The binder covered a largely acidic face of the core-binding (CB) domain-containing protein from Peribacillus simplex. This surface took in the target's N-terminus, the start of its first helix, and a stretch of loops and helices farther along the chain. The structures and binding effects described here all came from computation, and none should be taken as an experimental result.

Target sequence: MFIKDLLKEFTFDLQIKNYSKRTIETYNYNVGQLINFLETHHDISDVEDVSSLHIKKFIQYQKEIGNKPNYINTIIKSLRAFYSYLVNEEYVSLNALAKIKLLKEDKIVIKTFTDKIASMWQSTLNRRFFMLIKSAGIRPVNFLSLVQG

Starting antibody Fv: VH: DVQLQESGPSLVKPSQTLSLTCSVTGDSIELRRLSWIRKFPGNRLEYMGYVAYDSHTVYNPSLKSRISITRDTSKNQYYLDLNSVTTEDTATYYCANRGLKYWGQGTLVTVSA VL: DIVLTQSPATLSVTPGNSVSLSCRASQSIRRDLHWYQQKSHESPRLLIKYANILLSGIPSRFSGSGSGTDFTLSINSVETEDFGMYFCQQSFKSHSTFGGGTKLEIK

The two are predicted to dock like this:
């Protein structure tokens, strides 16, 4: 089975299930990255030729080109959804993603409440986000609990 | 570039085992799949089977009782064994990747008393 | 087994003319149909994968079409280098099969 055709079927199935256009575009882009990797690095276009070891090599490749664990995990989640579809439709007998774990993400080091608020004001976060927090009556301590929790 | 080359005997007696080697250069076989195909006199092609990276195999049902496809990643080689051959097994034997894009030159094997 | 029936068995053509080769599957194989050329004393050469995807380095005069059970290989303005055997192959099932071939020969 041609992997690109199966991706088109998957995205059509998502449309029927009323997934948002943005979500469908994200799945299509992320699964498309795997398909391109398989074709260019392993000469694979048939879904039955893809193994969990190819998925591991793809994850390694994503790290080598400089992508961070958080971004790579969004790709892995999209691949899991795609492979669930493939298994449910009986296009594959084995789920190549079944034993693929998410990468450990970098922890955000939070020193104190005051340091975190100062960092948020000096970051690329716009003042509108802070004004929304303030206008909702959320105290800075409660905000940290919501973000962390 | 990936290159495939078949090697083995060109003459095999009936009832013996035909044994061929496919040597791969220019790429590691660790994550690859390899197919064996044969071409009979009269230009008929037959897909014999493949072996995968985890050593699972898929065989042509008509050959399943007689065929074995294996690999050795340390030698970067694949192997075909066909047991109990008859004159009807006379063919040119090819190794090719699973996608049948890269083919060896082929080796003619004659089964004759 | 999925049977692939190729027709005609032999096709005679004058260089410069266009031809179409047929491959019919015994059941739907979606788009999992591939076309090969084999010249005398050579290994098969993959021309087209998945019914209509032309491989890199194959002349643009080759094209493919079809889905389900009926597939066509077209060669526009046949050149002398195009003569030889043409095979279709299905990858829909793990046990692949080939068609019987079409011989393209000079008229």
């Amino acid at each position: 089975m041609f992997i690109k055709d199966l991706l088109k079927e998957f995205t059509f199935d998502l449309q029927i299930k009323n997934y948002s256009k943005r979500t469908i575009e994200t799945y299509n882009y992320n699964v498309g990255q795997l398909i391109n990797f398989l074709e260019t690095h392993h000469d694979i276009s048939d879904v039955e030729d893809v193994s969990s070891l190819h998925i591991k090599k793809f994850i390694q490749y994503q790290k080598e080109i400089g992508n961070k664990p958080n971004y790579i995990n969004t790709i892995i989640k999209s691949l899991r959804a795609f492979y669930s579809y493939l298994v449910n439709e009986e296009y594959v007998s084995l789920n190549a993603l079944a034993k693929i774990k998410l990468l450990k993400e970098d922890k955000i080091v939070i020193k104190t409440f005051t340091d975190k608020i100062a960092s948020m004001w000096q970051s690329t976060l716009n003042r509108r986000f802070f004004m929304l927090i303030k206008s909702a009556g959320i105290r800075p301590v409660n905000f940290l609990s919501l973000v962390q929790g | 570039d990936v290159q495939l080359q078949e090697s083995g005997p060109s003459l095999v007696k009936p009832s013996q085992t035909l044994s061929l080697t496919c040597s791969v250069t220019g790429d590691s076989i660790e994550l690859r799949r390899l197919s064996w195909i044969r071409k009979f006199p009269g230009n008929r092609l037959e897909y014999m089977g493949y072996v995968a990276y985890d050593s699972h195999t898929v065989y042509n049902p008509s050959l399943k009782s007689r065929i074995s496809i294996t690999r050795d990643t340390s030698k970067n080689q694949y192997y075909l064994d066909l047991n109990s051959v008859t004159t009807e097994d006379t063919a040119t034997y090819y190794c090719a990747n699973r996608g049948l894009k890269y083919w060896g030159q082929g080796t003619l094997v004659t089964v004759s008393a | 087994d999925i049977v692939l029936t190729q027709s005609p068995a032999t096709l005679s053509v004058t260089p410069g003319n266009s031809v179409s080769l047929s491959c019919r599957a015994s059941q739907s194989i979606r788009r999992d149909l591939h076309w090969y050329q084999q010249k005398s004393h050579e290994s098969p050469r993959l021309l087209i994968k998945y019914a209509n995807i032309l491989l890199s380095g194959i002349p643009s005069r080759f094209s493919g079409s079809g889905s389900g059970t009926d597939f066509t290989l077209s060669i526009n303005s046949v050149e002398t280098e195009d003569f030889g055997m043409y095979f279709c192959q299905q990858s829909f099932k793990s046990h692949s099969t080939f068609g019987g071939g079409t011989k393209l020969e000079i008229k």

Residues are numbered sequentially along each chain, with no antibody numbering scheme, and binder residues are marked VH or VL.

At the start, VH Arg33 and Arg98 formed salt bridges with target Asp49, and VH Lys101 with target Asp43. VH Leu31 rested on target Leu53, His54 and Lys57. VL Arg30 and Arg31 paired with target Glu9 and Asp5, while VL Tyr50, Ile53 and Phe92 gathered around target Met1 and Phe2. Each candidate was built on the best design so far, called the baseline, and compared with it.

## Candidate 1: VH 54 and 56

After VH Asp54 to Glu and VH His56 to Tyr, predicted binding deteriorated sharply. Neither original residue, both in CDR-H2, had touched the target consistently. The variant could not be placed on the target with confidence, so there were no new contacts to explain the drop. The starting design remained the baseline.

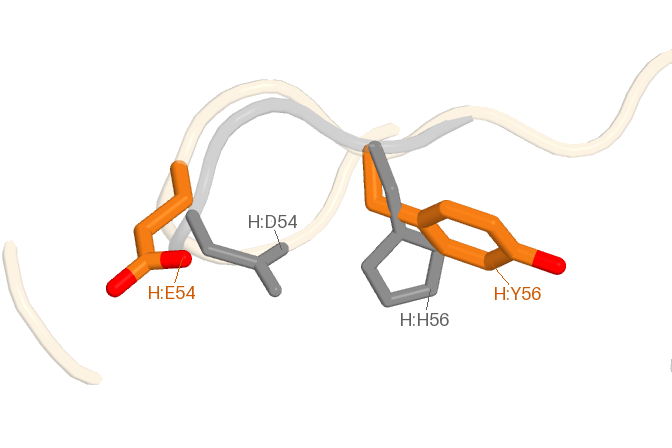
VH Asp54 to Glu and His56 to Tyr are laid onto the earlier pose, with old side chains gray and new ones orange; target residues, blue in the close-ups, are too distant to appear here. The close-ups each come from a single predicted structure, whose polar contacts are dashed; only those that persist from model to model count as bonds in the text.

## Candidate 2: VH 52, 53, 54 and 56

With VH Ala52 to Arg, Tyr53 to Ala, Asp54 to Glu and His56 to Tyr, the binder was predicted to bind better than the baseline. VH Arg52 reached the backbone of target Glu48 with a hydrogen bond that alanine's side chain could not offer. VH Ala53 only grazed target Ser51, where the tyrosine had packed. VH Glu54 hydrogen-bonded to target Ser52 and lay against Leu53, and VH Tyr56 brushed target Ser93. Elsewhere, VH Arg98 left target Asp49 for Asp43.

The changes at 54 and 56 were those of candidate 1, so the difference lay with VH Arg52, Ala53 or both. Perhaps removing the ring let the long, positive arginine approach this acidic surface. All four changes were carried forward.

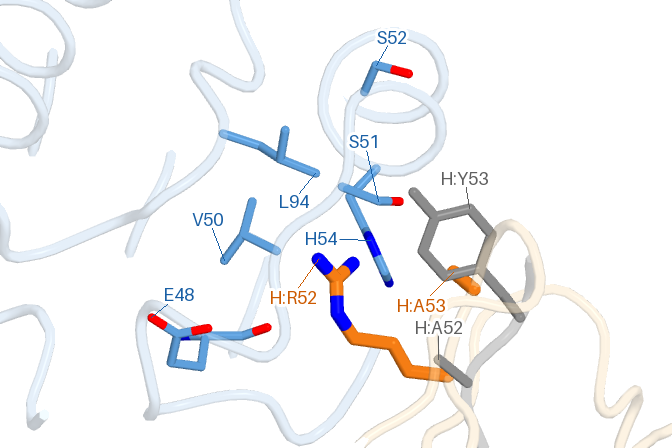
VH Ala52 to Arg and Tyr53 to Ala are shown with target Glu48, Val50, Ser51, Ser52, His54 and Leu94.

## Candidate 3: VH 54

After VH Glu54 to Trp, predicted affinity was far lower. The glutamate had engaged target Ser52 and Leu53, whereas the tryptophan variant had no reliable pose. A rigid indole may have been too bulky here, and it could not accept hydrogen bonds as a carboxylate does. The change was dropped.

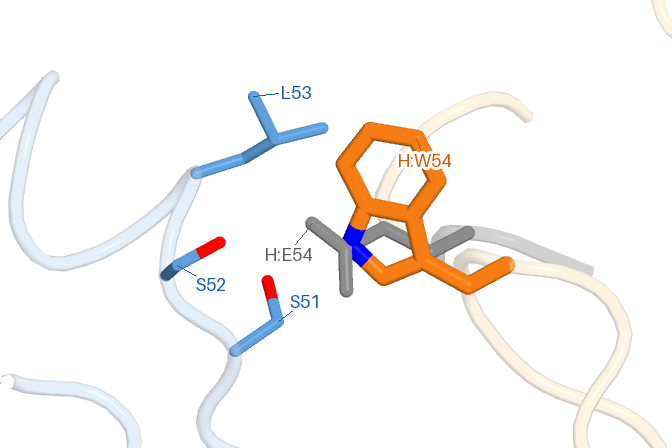
VH Glu54 to Trp is shown near target Ser51, Ser52 and Leu53.

## Candidate 4: VH 32 and VL 32

For the variant with VH Arg32 to Ser and VL Asp32 to Met, modelled binding strength seemed far below the baseline. In CDR-H1, the short serine lost the arginine's hydrogen bond to the backbone of target His42. In CDR-L1, methionine still touched target Met1 but gave up the aspartate's hydrogen bond to the Phe2 backbone. Neighboring VL Arg31 also stopped packing against target Phe2 and Asp5. Either change could have been responsible, and neither was kept.

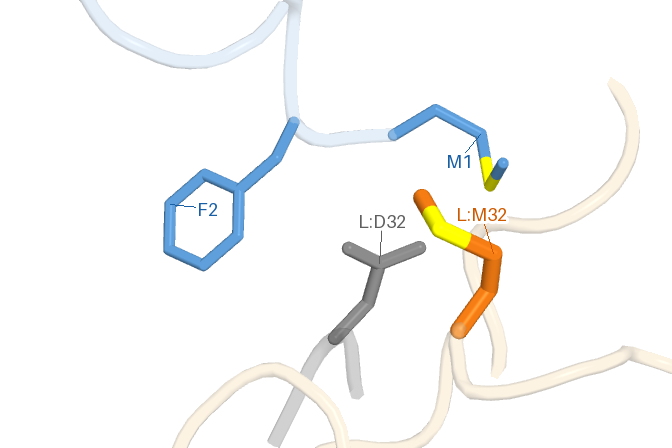
VL Asp32 to Met is shown beside target Met1 and Phe2.

## Candidate 5: VH 28 and VL 32

Following VH Ser28 to Asp and VL Asp32 to Ser, computed binding improved. VH position 28 made no lasting contact in either form. VL Ser32 only skimmed target Met1 and Phe2, and VL Tyr50 lost its hydrogen bond to the backbone of target Asp46, so the contacts did not explain the gain. Removing a negative charge facing an acidic target may have helped, though that change was not tested alone. This became the baseline.

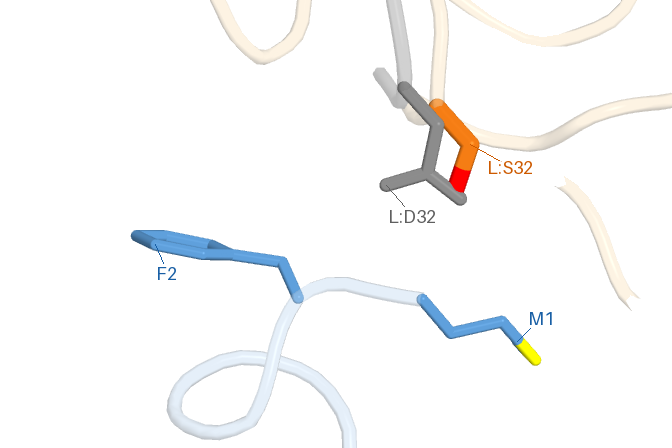
VL Asp32 to Ser is shown beside target Met1 and Phe2.

## Candidate 6: VL 92

With VL Phe92 to Tyr, the binder was expected to bind about as well as the baseline. Both rings, at this CDR-L3 position, packed against target Met1. The added hydroxyl found no partner, which suggested that the ring supplied the useful contact. The phenylalanine stayed.

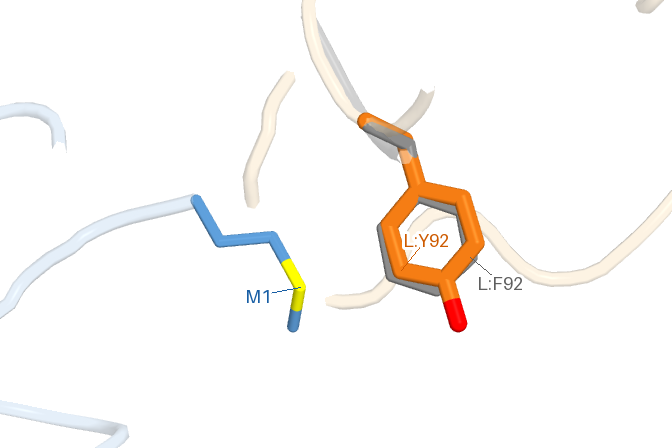
VL Phe92 to Tyr is shown next to target Met1.

## Candidate 7: VH 101 and VL 32

After VH Lys101 to His and VL Ser32 to Leu, the computed affinity was much lower. Histidine, shorter and mostly neutral, lost the CDR-H3 lysine's salt bridge to target Asp43, and VH Arg98 stopped packing there. The leucine pressed on target Met1 while VL Arg31 came away from Phe2. As in candidate 4, a larger hydrophobic residue at VL 32 may have crowded the target's N-terminus. Both changes were discarded.

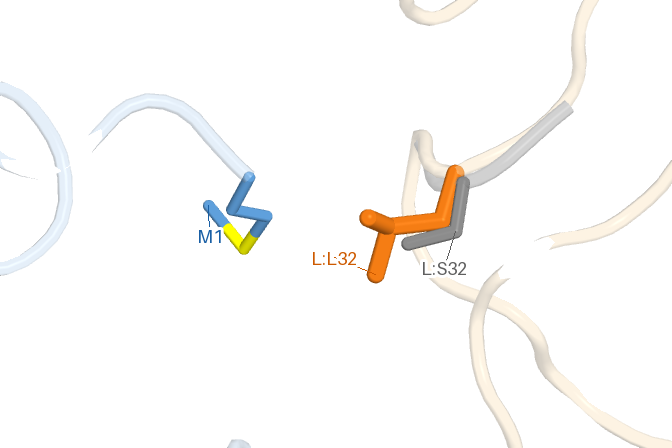
VL Ser32 to Leu is shown near target Met1, with the old binder laid onto the new pose.

## Candidate 8: VH 54 and VL 31

With VH Glu54 to Leu and VL Arg31 to Val, predicted binding strength fell far below the baseline. The glutamate had hydrogen-bonded to target Ser52, and the arginine had lain on target Phe2 and formed a salt bridge with Asp5. Neither hydrophobic replacement could supply those polar interactions. No trustworthy pose emerged, the two effects could not be separated, and the baseline held.

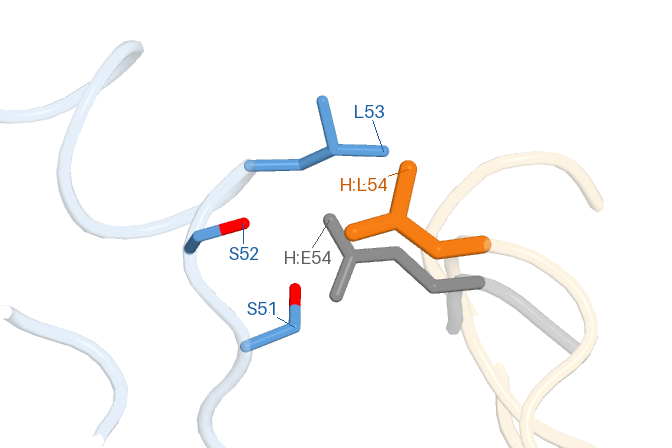
VH Glu54 to Leu is shown near target Ser51, Ser52 and Leu53.

## Candidate 9: VH 101

After VH Lys101 to Tyr, predicted binding remained comparable. The salt bridge to target Asp43 disappeared, as did the packing of VH Arg98 there, and tyrosine made no steady contact in return. The bridge therefore seemed dispensable, which cast more suspicion on VL Leu32 in candidate 7. The lysine was retained.

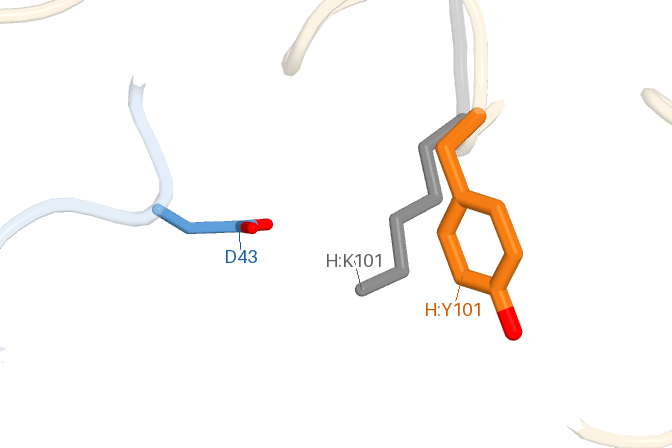
VH Lys101 to Tyr is shown with target Asp43.

## Candidate 10: VH 32 and VL 32

The pairing of VH Arg32 to Asn with VL Ser32 to Met was predicted to bind far worse than the baseline. Asparagine, like serine earlier, did not keep the hydrogen bond to the backbone of target His42. The methionine packed on target Met1, but VL Ile53 lost touch with Phe2, and VH Arg98 rearranged around target Asp43 and Asp49. Lost reach in VH and added bulk in VL were both plausible causes. Neither change went forward.

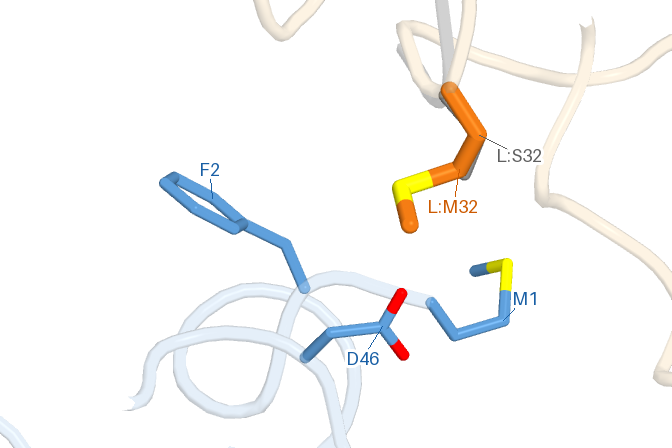
VL Ser32 to Met is shown with target Met1, Phe2 and Asp46.

## Candidate 11: VH 55 and 58

After VH Ser55 to Asn and VH Val58 to Leu, the expected affinity was higher. Neither CDR-H2 position contacted the target steadily before or after, so any benefit was presumably indirect, perhaps through the shape of the loop. Both changes entered the baseline.

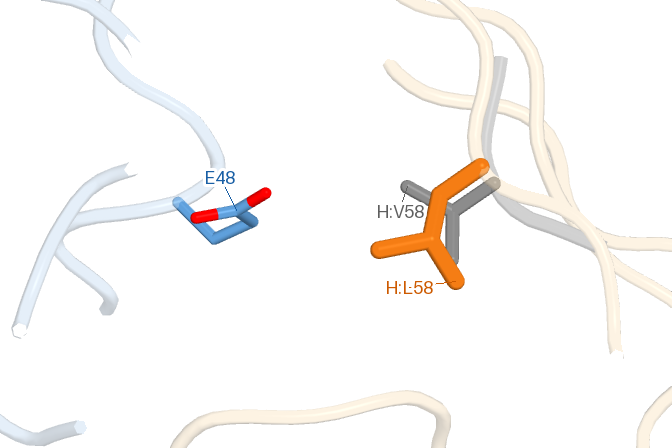
VH Val58 to Leu is shown with target Glu48.

## Candidate 12: VH 50 and 52

For VH Tyr50 to Asp together with VH Arg52 to His, modelled binding strength seemed lower than the baseline. The tyrosine had packed on and hydrogen-bonded to target Glu48; aspartate did neither and brought a like charge toward it. Histidine traded the arginine's hydrogen bonds to the backbone of target Glu48 and Val50 for packing and a backbone hydrogen bond at Asp49. VL Reach across the interface also suffered, as VL Arg30 stopped packing on target Met1. A more negative loop probably suited this acidic patch poorly, and the pair was dropped.

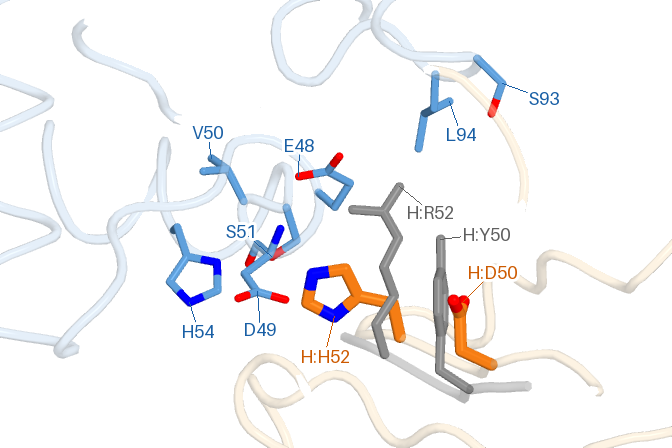
VH Arg52 to His and Tyr50 to Asp are shown with target residues including Glu48, Asp49, Val50 and Ser51.

## Candidate 13: VH 34

With VH Leu34 to Ser, predicted binding improved. Neither side chain had a steady target contact, but the surroundings shifted. VH Glu30 settled on target Leu53, VH Arg33 gained a salt bridge to target Asp46, and VH Arg52 hydrogen-bonded to target Ser93. Meanwhile, VH Glu54 released target Ser52 and Leu53. The smaller residue may have let CDR-H1 reseat itself. The change was carried forward.

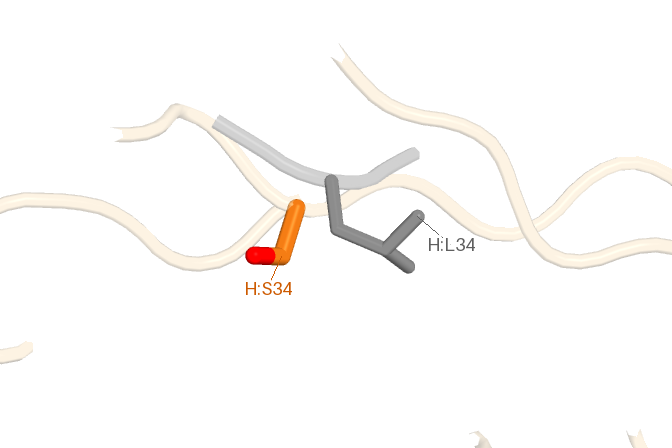
VH Leu34 to Ser is shown, with no target residue near enough to draw.

## Candidate 14: VH 31 and 32, VL 30 and 49

A variant combining VH Leu31 to Ser, VH Arg32 to His, VL Arg30 to His and VL Lys49 to His was predicted to bind much worse than the baseline. VH Ser31 kept its backbone hydrogen bond to target His54 but lost the leucine's packing on Leu53 and Lys57. VH His32 touched target His42 without hydrogen-bonding to it. VL His30 stayed on target Met1 but lost the salt bridge to Glu9 and the hydrogen bond to Tyr91. In the framework, VL His49 no longer reached target Ser45. The shorter side chains apparently cost both reach and charge, though no single one could be blamed. None was kept.

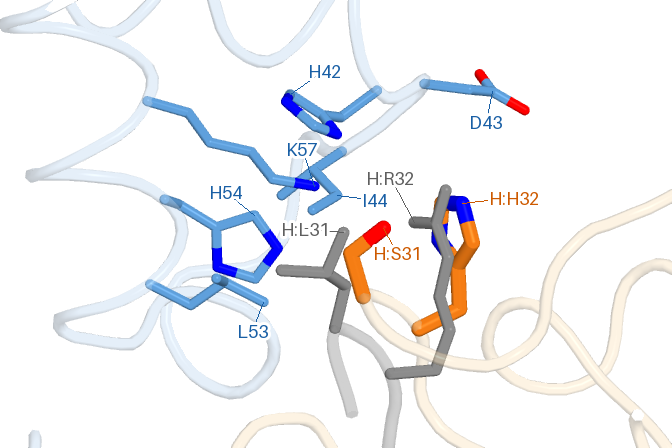
VH Leu31 to Ser and Arg32 to His are shown with target residues including His42, Leu53, His54 and Lys57.

## Candidate 15: VL 92

After VL Phe92 to Tyr on the newer baseline, predicted affinity was about the same. Either ring again rested on target Met1, as in candidate 6, and the baseline was unchanged.

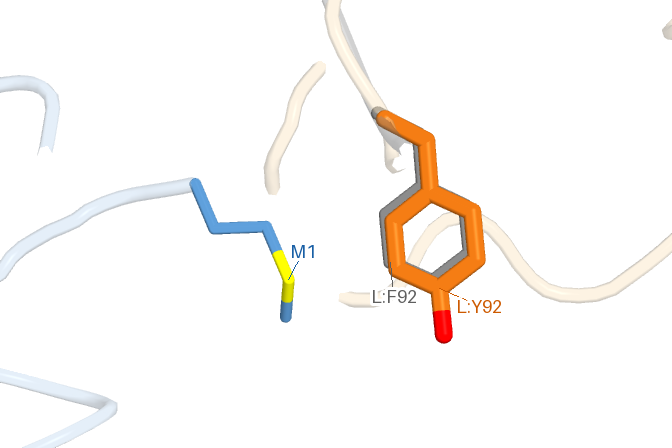
VL Phe92 to Tyr is shown alongside target Met1.

## Candidate 16: VH 50, 52 and 56, VL 49

For VH Tyr50 to Asn, VH Arg52 to Phe, VH Tyr56 to Asn and VL Lys49 to Tyr, computed binding strength seemed level with the baseline. VH Asn50 lost the hydrogen bond to target Glu48. VH Phe52 replaced the arginine's hydrogen bonds with packing along target Asp49, Val50 and Ser51. VH Asn56 still touched target Leu94 but not Ser93, and VL Tyr49 only brushed target Ser45. VH Arg33 exchanged its salt bridge to target Asp46 for a hydrogen bond to the Glu48 backbone.

The new packing may have offset the lost polar contacts, and unlike candidate 12, this set added no negative charge. It was not adopted.

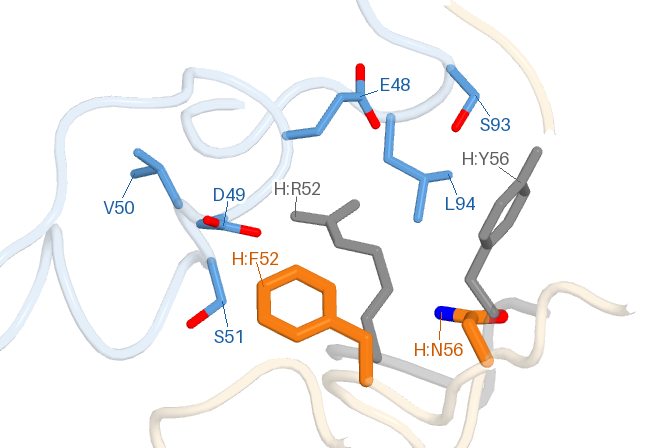
VH Arg52 to Phe and Tyr56 to Asn are shown with target Glu48, Asp49, Val50, Ser51, Ser93 and Leu94.

## Candidate 17: VH 56 and 98, VL 91 and 93

After VH Tyr56 to Ser, VH Arg98 to Lys, VL Ser91 to His and VL Lys93 to Phe, predicted binding deteriorated. VH Ser56 kept only a faint touch on target Leu94, where tyrosine had covered Ser93 and Leu94. VH Lys98 lay against target Asp43 without the arginine's salt bridge. VL His91, like the serine, hardly met target Met1 and Asp46, and VL Phe93 lost the lysine's packing on target Met1 and Tyr91. These losses may have added up, and the changes were set aside.

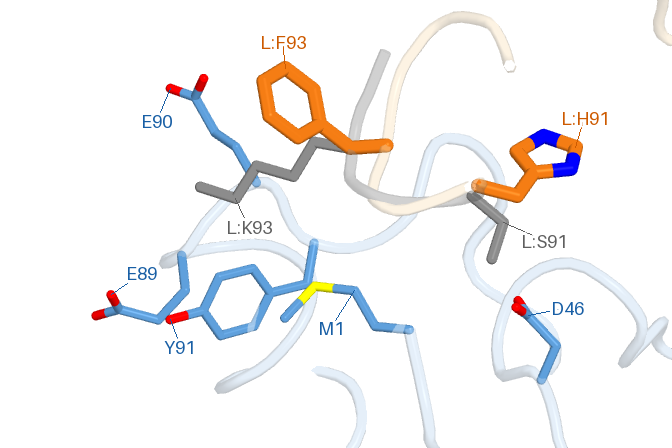
VL Lys93 to Phe and Ser91 to His are shown with target Met1, Asp46, Glu89, Glu90 and Tyr91.

## The resulting design

The best design was candidate 13, which had a confidently modelled interface and was predicted to bind far better than the start. It carried VH Asp28, Ser34, Arg52, Ala53, Glu54, Asn55, Tyr56 and Leu58, together with VL Ser32.

Final sequence: VH: DVQLQESGPSLVKPSQTLSLTCSVTGDDIELRRSSWIRKFPGNRLEYMGYVRAENYTLYNPSLKSRISITRDTSKNQYYLDLNSVTTEDTATYYCANRGLKYWGQGTLVTVSA VL: DIVLTQSPATLSVTPGNSVSLSCRASQSIRRSLHWYQQKSHESPRLLIKYANILLSGIPSRFSGSGSGTDFTLSINSVETEDFGMYFCQQSFKSHSTFGGGTKLEIK

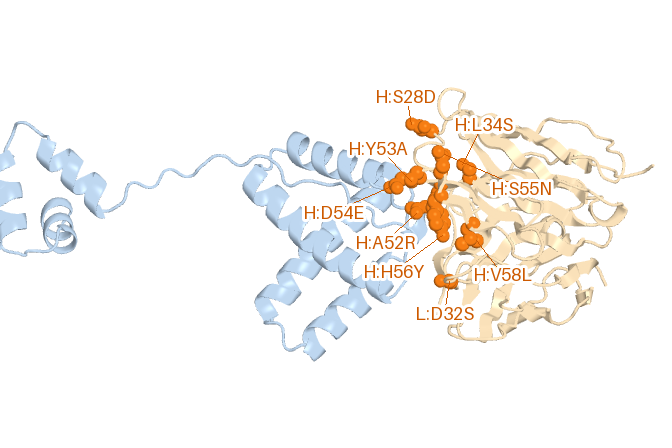
The final complex is shown with the target pale blue, the binder pale orange, and side chains that differ from the start as orange spheres.

The predictions favored long, positive side chains facing the target's acids: VH Arg33 at Asp46 and Asp49, VH Arg98 at Asp43, and VL Arg30 and Arg31 at Glu9 and Asp5. VH Arg32 added a hydrogen bond to the backbone of target His42. Hydrophobic packing complemented these, with VH Leu31 on target Leu53, His54 and Lys57, and VL Tyr50, Ile53 and Phe92 around target Met1 and Phe2.

In CDR-H2, they favored VH Arg52 beside a small Ala53, with VH Tyr50 at target Glu48 and VH Glu54 and Tyr56 at target Leu94, although a set built around VH Phe52 did about as well. Serine was favored at VH 34 and appeared suitable at VL 32. Tyrosine was tolerated at VH 101 and VL 92.

The predictions argued against tryptophan at VH 54. With less certainty, because these changes came in combinations, they also argued against leucine at VH 54, larger hydrophobic residues at VL 32, an acid at VH 50, and shortening the arginines at VH 32, VL 30 and VL 31.